# Nanobody design against an Actinomycetes deaminase

The starting design is a 118-residue nanobody (VHH) that sits against helices and loops of a deaminase from Actinomycetes, using CDR3 and part of its framework. The target sequence may represent just one domain of that protein. All structures here, and all gains, losses and ties in binding, are computed estimates rather than measurements.

Target sequence: MTQVVVNMTVSLDGFTAGRNVGVTSPLGEGAERLHDWITHTEGSDSPNADGQAVQEMFATTGAFVMGRRTFDVGIDLWGDDGAFGVPCFVVTHRARGRLTKGPTTFTFVTDGVDQAVRQARTVADGKNVCVMGGANIAQQCLRAGLVDQLRIQLAPILIGAGSRLFDHPDLTRLDLERTGVVNGPIATHLAFRLVRPQDR

Starting design: QVKLEESGGGLVQAGGSLRLSCAASGRTFSGYNIGWFRQTPGKERELVAAISSKGGSTHYADSVKGRFTISRDNAKSTVYLQMNSLKPEDTAVYYCAAWNRFGLELYWGPGTQVTVSS

In silico complex, binder last:
């Protein structure tokens, strides 16, 4: 069954990006090491728990949803195959024609997160929809009741400023059940399901 | 980790050519996308040209398209930027950068100065 999963790395003090995000600082000032847990696993034949989490995300994801800023920062850096290998939906208020990079397609959705998730579900081919960021898009999906699971990689850094993953007062209404905790060499991997009213 | 070192910068007259080289050390060079950025005083670095890890895809800023060519030789762990028809506006420090397929971390060279006189 297709599920919608928010999958994001966060600092110990709650940030998913630092200040002044751009192409030369994709994670933002202060957040340069936020994704060390991903990069230290590159080139390993025997992935540890951090590497296994990356592999599982890609193996279980049939479509991605992201914000326009995430796309704008990454697109010139993502290379020949578009990095993701499956359909991607970019939430934006500025229309743009569909972009194809090898096995990756980027479809620009101007009708909000609900429509982007709906379109992503139709092409996920029985796999999950992964909402990967930024924080604003993740929060919109959570507030709209679109998310089934929350997957968090807690990184051992303090950033102090930037984009908080969770900073909207309506998020306090969410009911979370912890479904897993896995220690990696760098990140602590946390999994939650969102408890919906009909599940009570 | 990857370490980068640029070479080939210098002074050239407008209309001239230079070839920049970016030498890399590290076992994973072929796994990285590589690009050239440039920076003028008081401005942020801008992406000038990029080449994919497999060499099949290139990207150029509009301001250099048709004049600059990026290429890579993975056997020599080296990326080249051939800069033709140089203009005074191309004057900048040129930085080589390497990044993984997700663009999550960038590795930078120390930079090489290119000065185009009118």
């Amino acid at each position: 069954m297709t599920q919608v999963v928010v999958n994001m790395t966060v600092s110990l003090d709650g940030f998913t990006a630092g200040r002044n995000v751009g192409v030369t600082s994709p994670l933002g000032e202060g957040a340069e090491r936020l994704h060390d847990w991903i990069t230290h696993t590159e080139g390993s034949d025997s992935p540890n728990a951090d590497g296994q989490a990356v592999q599982e995300m890609f193996a279980t994801t049939g479509a991605f949803v992201m914000g326009r800023r995430t796309f704008d920062v990454g697109i010139d850096l993502w290379g020949d195959d578009g990095a993701f290998g499956v359909p991607c939906f970019v939430v934006t208020h500025r229309a743009r024609g569909r972009l194809t990079k090898g096995p990756t397609t980027f479809t620009f959705v101007t009708d909000g997160v609900d429509q982007a998730v709906r379109q992503a579900r139709t092409v996920a081919d029985g796999k999950n929809v992964c909402v990967m960021g930024g924080a604003n898009i993740a929060q919109q999906c959570l507030r709209a009741g679109l998310v089934d699971q929350l997957r968090i990689q807690l990184a051992p850094i303090l950033i102090g400023a930037g984009s908080r993953l969770f900073d909207h007062p309506d998020l306090t209404r969410l009911d979370l059940e912890r479904t897993g905790v896995v220690n990696g060499p760098i990140a602590t991997h946390l999994a939650f399901r969102l408890v919906r009213p009909q599940d009570r | 980790q990857v370490k980068l070192e640029e070479s080939g910068g210098g002074l050239v007259q407008a209309g001239g050519s230079l070839r920049l080289s970016c030498a890399a050390s590290g076992r994973t060079f072929s796994g990285y996308n590589i690009g050239w950025f440039r920076q003028t005083p008081g401005k942020e670095r801008e992406l000038v040209a990029a080449i994919s890890s497999k060499g099949g895809s290139t990207h150029y800023a509009d301001s250099v398209k048709g004049r600059f060519t990026i290429s890579r030789d993975n056997a020599k762990s080296t990326v080249y930027l051939q800069m033709n028809s140089l203009k005074p506006e191309d004057t900048a420090v040129y930085y080589c950068a390497a990044w993984n397929r997700f663009g999550l971390e960038l590795y930078w060279g120390p930079g090489t100065q290119v000065t185009v006189s009118s």

Residues are numbered sequentially along each chain, not by an antibody numbering scheme.

In CDR3, W99 lies against target L77 and hydrogen-bonds to its backbone, while R101 hydrogen-bonds to the backbone of target A83. F102 nestles among target F58, A83 and F84, and its own backbone hydrogen-bonds to target W78. L104 rests on target H35, E105 lies by target D36 and T39, and L106 covers target T24 and P26. From the framework, F37 and W108 meet target T24, and L47 meets target D76.

Each mutant is built from, and compared with, the best design so far, called the working design.

Mutant 1. The change is S30R in CDR1, where the serine has no steady contact with the target. With it, the complex is predicted to form about as readily as before. The arginine finds no lasting partner either, so this position probably lies too far from the target for added length or charge to matter. The starting design remains the working design.

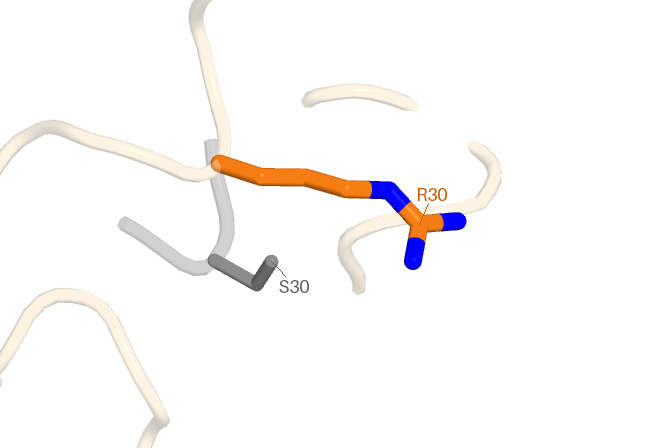
S30R, with no target residue near enough to draw; in the close-ups, the old side chain is gray, the new one orange and target residues blue. Only one of the repeated predictions is pictured each time, with dashes for its possible hydrogen bonds; the text goes by what most predictions agree on, which may be fewer bonds.

Mutant 2. S52R replaces a CDR2 serine that also makes no regular contact with the target. The predicted effect on binding is neutral. R52 forms a salt bridge with target D81 and a hydrogen bond to the backbone of target W78, and binder W108 gains a hydrogen bond to the backbone of target T24. Position 52 can therefore reach the target, but these polar contacts may only repay the cost of taking a flexible, charged side chain out of water. The change is not kept.

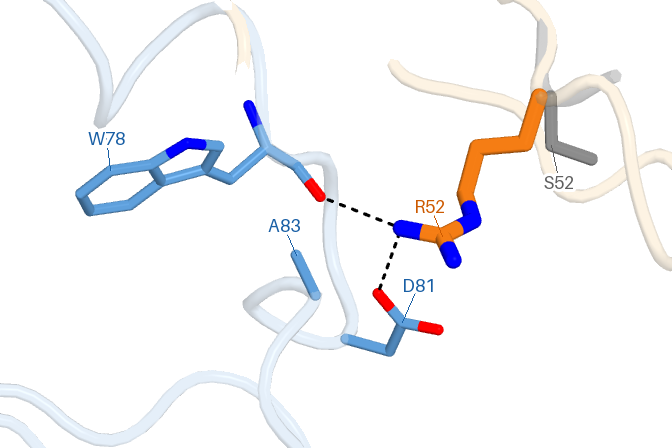
S52R with target W78, D81 and A83, the old binder laid onto the new pose.

Mutant 3. E105R reverses a charge in CDR3. The glutamate rests on target T39 and hydrogen-bonds to it, with its carboxylate close to that of target D36. What the change produces, in the model, is tighter binding. R105 gives up the T39 contacts and forms a salt bridge with D36. Elsewhere, binder S57 gains a hydrogen bond to target D80, and binder F102 loses touch with target F84. The likely reason for the gain is that a repulsion between two acids has become an attraction. E105R enters the working design.

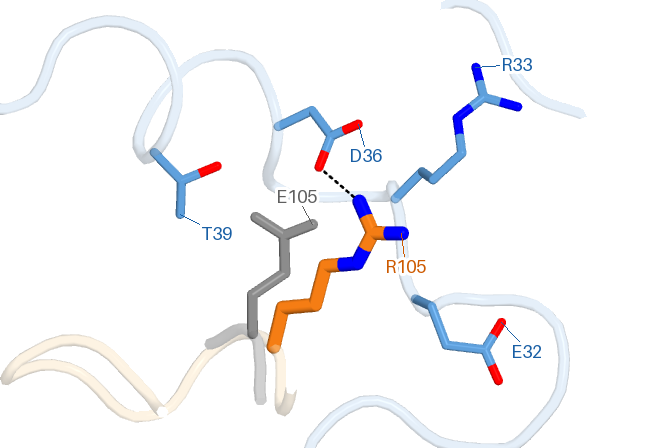
E105R with target E32, R33, D36 and T39.

Mutant 4. G103I puts a branched hydrophobic side chain on a CDR3 glycine that only grazes target P26, L77 and W78. Affinity for the target is predicted to decrease. I103 presses against those residues and target G74, and binder L47 picks up target L77. However, the backbone hydrogen bond from binder F102 to target W78 disappears, as does the contact of binder L104 with target L27. Isoleucine seems to fit here only by displacing its neighbors in the loop. G103 stays.

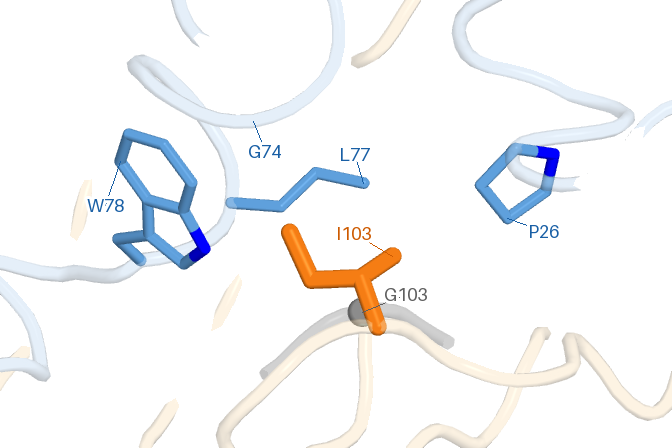
G103I with target P26, G74, L77 and W78.

Mutant 5. G56V and H59G are made together in CDR2, where G56 brushes target D80 and H59 brushes target D76. The computed verdict on the pair is that it is inconsequential. V56 comes no further into contact with D80, G59 has no steady contact, and binder R101 loses a salt bridge with target D81. Both positions appear peripheral in this design, though opposing effects could be cancelling. Neither change is kept.

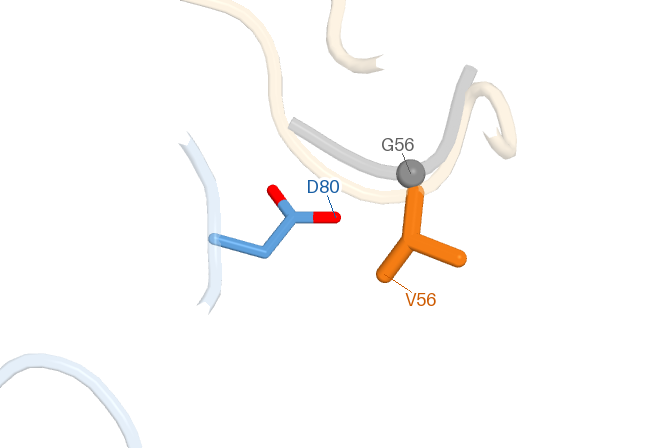
G56V with target D80.

Mutant 6. F102W and R105D both fall in CDR3. F102 sits against target F58 and A83, with its backbone bonded to target W78, and R105 pairs with target D36. Applied to the working design, the two changes yield a looser predicted binder. W102 keeps the phenylalanine's contacts and adds target I38, while D105 touches target T39 and puts a negative charge back beside D36. Binder W108 gains a hydrogen bond to target T24, but binder N33, F37 and S52 lose their contacts with target L77, T24 and D80, respectively. Renewed repulsion would agree with mutant 3, but the tryptophan is not tested alone and may share the cost. Both changes are dropped.

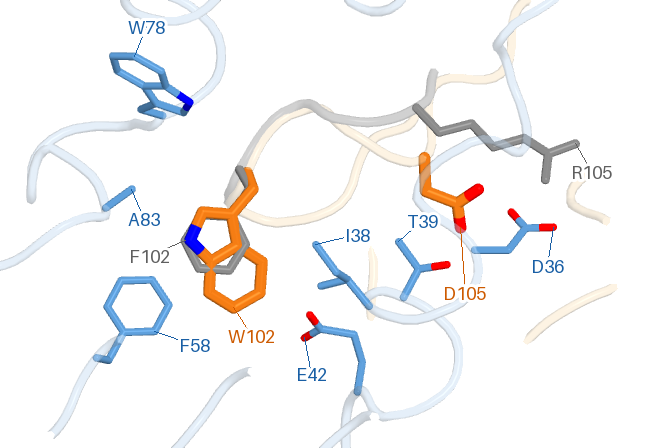
F102W and R105D with target D36, I38, T39, E42, F58, W78 and A83.

Mutant 7. G103A adds a methyl group to the glycine that lies lightly against target P26, L77 and W78. With this change, the complex is predicted to form more readily. A103 settles on target L77, and binder F102 regains target F84, although binder L104 loses target L27. A methyl group may fill a little space without the disturbance that isoleucine causes, and alanine also leaves the backbone less flexible than glycine does. G103A joins E105R in the working design.

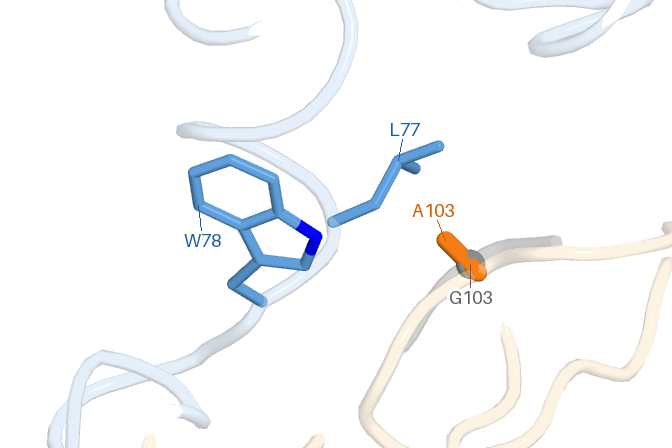
G103A with target L77 and W78.

Mutant 8. R101Y and A103V are combined in CDR3. At this stage R101 makes only glancing contact with target L77, W78 and A83, and A103 rests on L77. The predicted effect on binding is strongly unfavorable. Y101 lies against W78 and A83, but V103 faces target I38 and T39 instead of L77. The backbone of binder F102 gains a hydrogen bond to target H35, and binder L104 meets target P26. Binder N33, S57 and H59 lose their contacts with target L77, D80 and D76, while binder L47 picks up D76. This looks like a shifted loop. Branching at 103 is a plausible cause, given mutant 4, but its effect cannot be separated from the tyrosine's. The working design is unchanged.

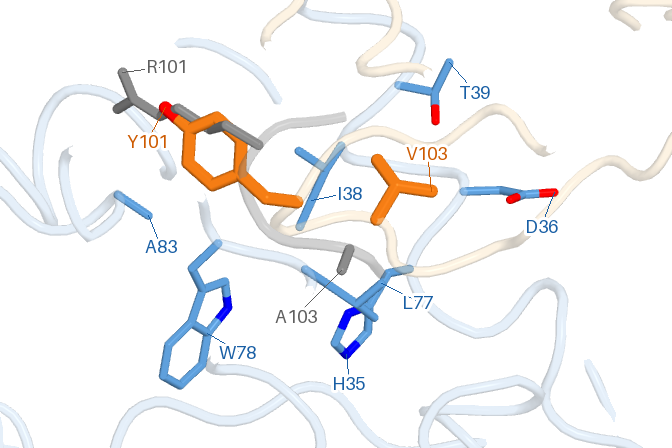
R101Y and A103V with target H35, D36, I38, T39, L77, W78 and A83.

Mutant 9. G31R in CDR1 and S52F in CDR2 replace two small residues, neither in steady contact with the target. Together they produce tighter binding in the model. R31 reaches target G43, and F52 lies across target L77, W78 and G79, while binder N33 loses its hydrogen bond to the L77 backbone. A flat, nonpolar ring may suit this partly hydrophobic stretch better than the arginine of mutant 2, although this mutant alone cannot assign the gain to either change. Both enter the working design.

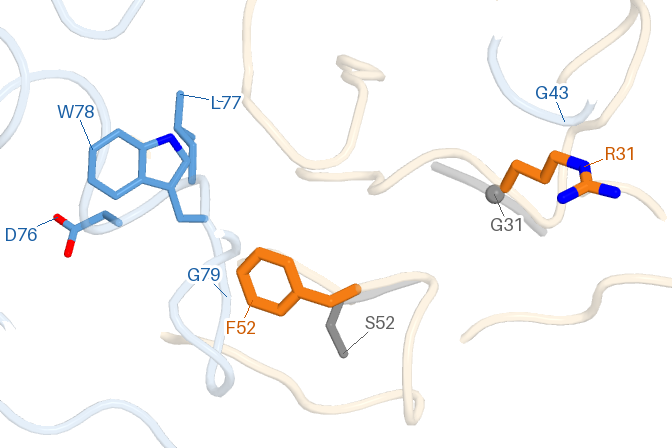
G31R and S52F with target G43, D76, L77, W78 and G79.

Mutant 10. A103N puts a polar amide in place of the methyl group resting on target L77. Predicted affinity stays about where it is. N103 turns toward the target helix, touching H35 and T39 and hydrogen-bonding to D36, T39 and the H35 backbone. Binder L104 gains target P26 and L77, and binder R101 forms a salt bridge with target D81. Against that, binder R31, F37 and N100 lose target G43, V23 and E42, respectively. The design seems to trade one set of contacts for another of similar worth. A103 is retained.

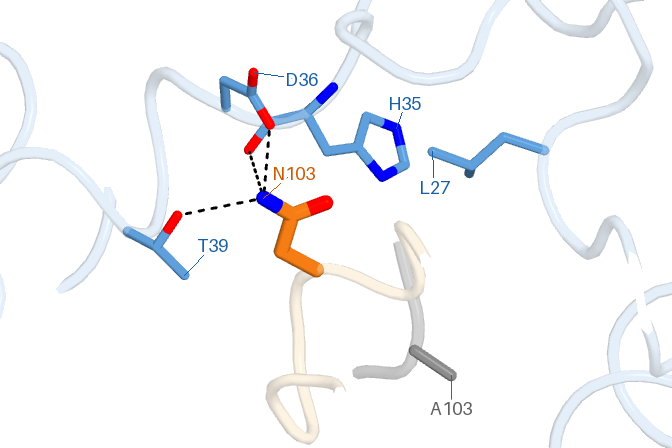
A103N with target L27, H35, D36 and T39, the old binder laid onto the new pose.

Mutant 11. A103G removes the methyl group that touches target L77, restoring the original glycine. The computed verdict is no appreciable difference. G103 only skims target P26 and L77. The contacts do not explain why alanine's advantage in mutant 7 fails to show here. One possibility is that binder F52, which now also covers L77, makes the methyl group less useful. A103 stays in the working design.

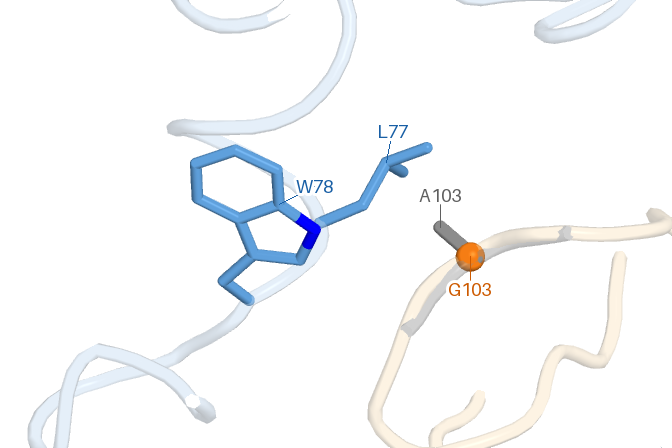
A103G with target L77 and W78.

Mutant 12. R31T shortens and neutralizes the CDR1 residue that reaches target G43. It yields a binder predicted to be equivalent to the working design. T31 has no steady contact with the target, so the G43 contact appears dispensable. This points to S52F as the more likely source of the gain in mutant 9, although F52 is never tried alongside the original G31. R31 is retained.

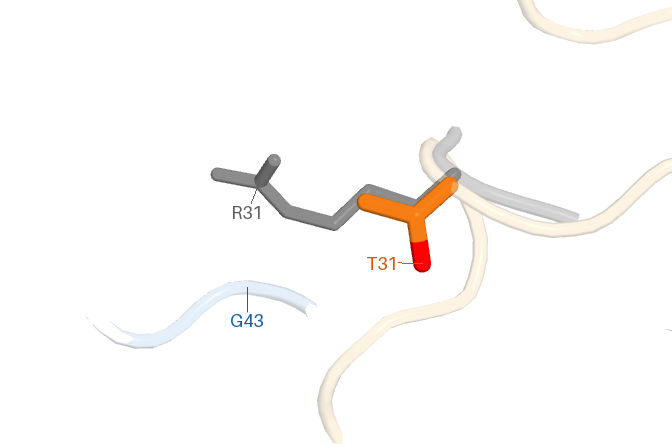
R31T with target G43.

Mutant 13. L104A trims a CDR3 leucine that lies against target H35 and I38. With the shorter side chain, the complex is predicted to form less readily. A104 still touches H35 but no longer reaches I38, and no other contact changes stand out. The leucine probably contributes by burying nonpolar surface against this helix, which a methyl group covers poorly. L104 stays.

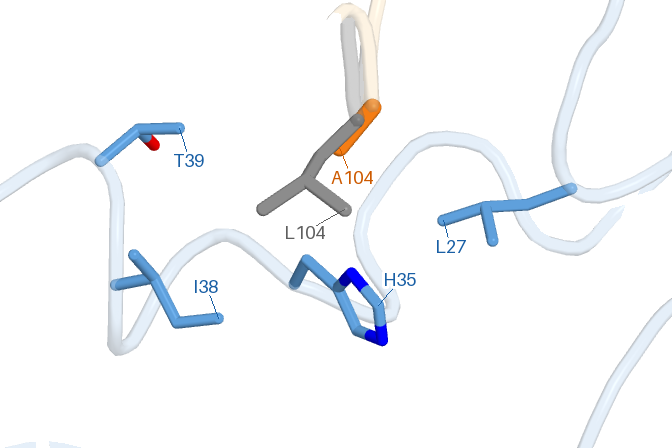
L104A with target L27, H35, I38 and T39.

Mutant 14. F52L in CDR2 is paired with A103F in CDR3. F52 spans target L77, W78 and G79, and A103 also touches L77. The predicted effect on binding is unfavorable by a wide margin. L52 keeps only G79, while F103 pushes in among target V23, P26, V73 and L77. Binder F37, S57 and F102 lose target V23, D80 and F84, respectively. Poorer coverage at 52 and crowding at 103 would each fit the earlier mutants, and the loss cannot be divided between them. Neither change is kept.

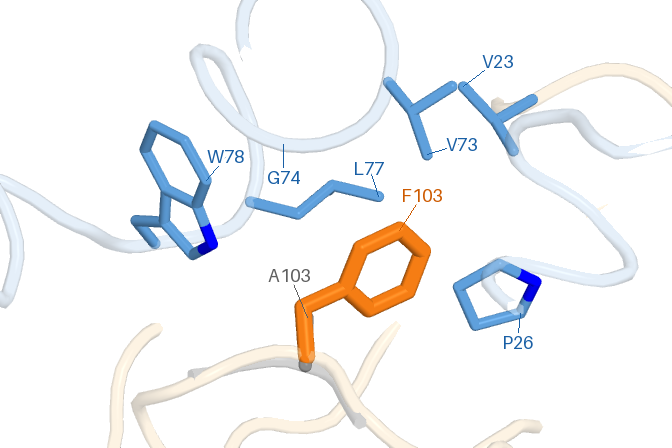
A103F with target V23, P26, V73, G74, L77 and W78.

Mutant 15. R31F places an aromatic ring where the CDR1 arginine touches target G43. Modelled binding is essentially unaltered. F31 rests on target E42 as well as G43, to no evident benefit. Arginine, threonine and phenylalanine perform alike here, which suggests a tolerant position at the rim of the interface. R31 is retained.

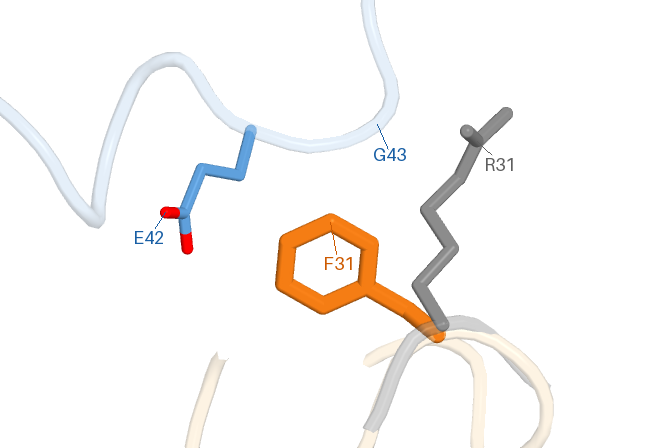
R31F with target E42 and G43.

The best design overall is mutant 9, which carries G31R, S52F, G103A and E105R. It is predicted to bind far better than the starting design, and its interface is modelled with confidence.

Final design: QVKLEESGGGLVQAGGSLRLSCAASGRTFSRYNIGWFRQTPGKERELVAAIFSKGGSTHYADSVKGRFTISRDNAKSTVYLQMNSLKPEDTAVYYCAAWNRFALRLYWGPGTQVTVSS

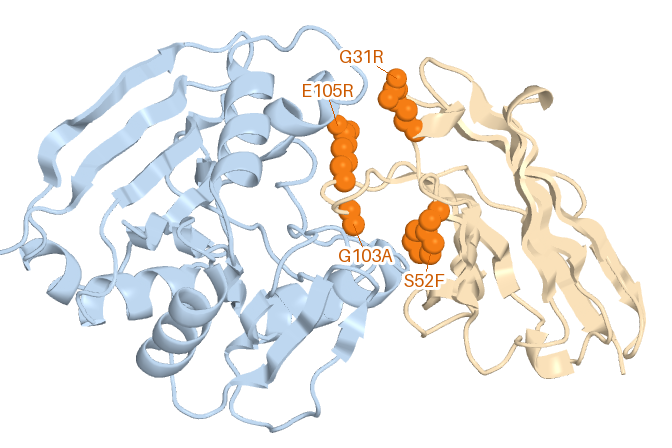
The whole final complex, with the target pale blue, the binder pale orange and the side chains that differ from the start as orange spheres.

Against this target, the predictions favor a CDR3 that pairs nonpolar packing with a well-placed positive charge. Binder position 105 does best with arginine, which in the final model bridges to target D36 and lies against target E32. Position 104 favors leucine over alanine, reaching both H35 and I38 on the same target helix. In CDR2, phenylalanine at 52 over target L77, W78 and G79 is the best-supported choice, though the evidence comes from paired changes. Position 103 favors a small residue: alanine is carried forward, and glycine and asparagine do about as well in the final background.

The rest of the modelled interface rests on residues present from the start, whose individual worth is untested. Binder W99 lies on target L77, R101 on target A83, and F102 among target F58, A83 and F84. Binder F37, R45, L106 and W108 surround target T24, while N100 hydrogen-bonds to target E42 and K54 forms a salt bridge with target D81. Binder positions 30 and 31 tolerate the substitutions tried, as do 56 and 59 when changed together.

The predictions argue against an acid at 105, a shortened side chain at 104, and branched or bulky hydrophobic residues at 103, where isoleucine does worse alone and valine and phenylalanine appear only in much poorer double mutants. They also give no reason to pursue new contacts for their own sake, since the added polar bonds from R52 and N103 leave predicted binding about the same.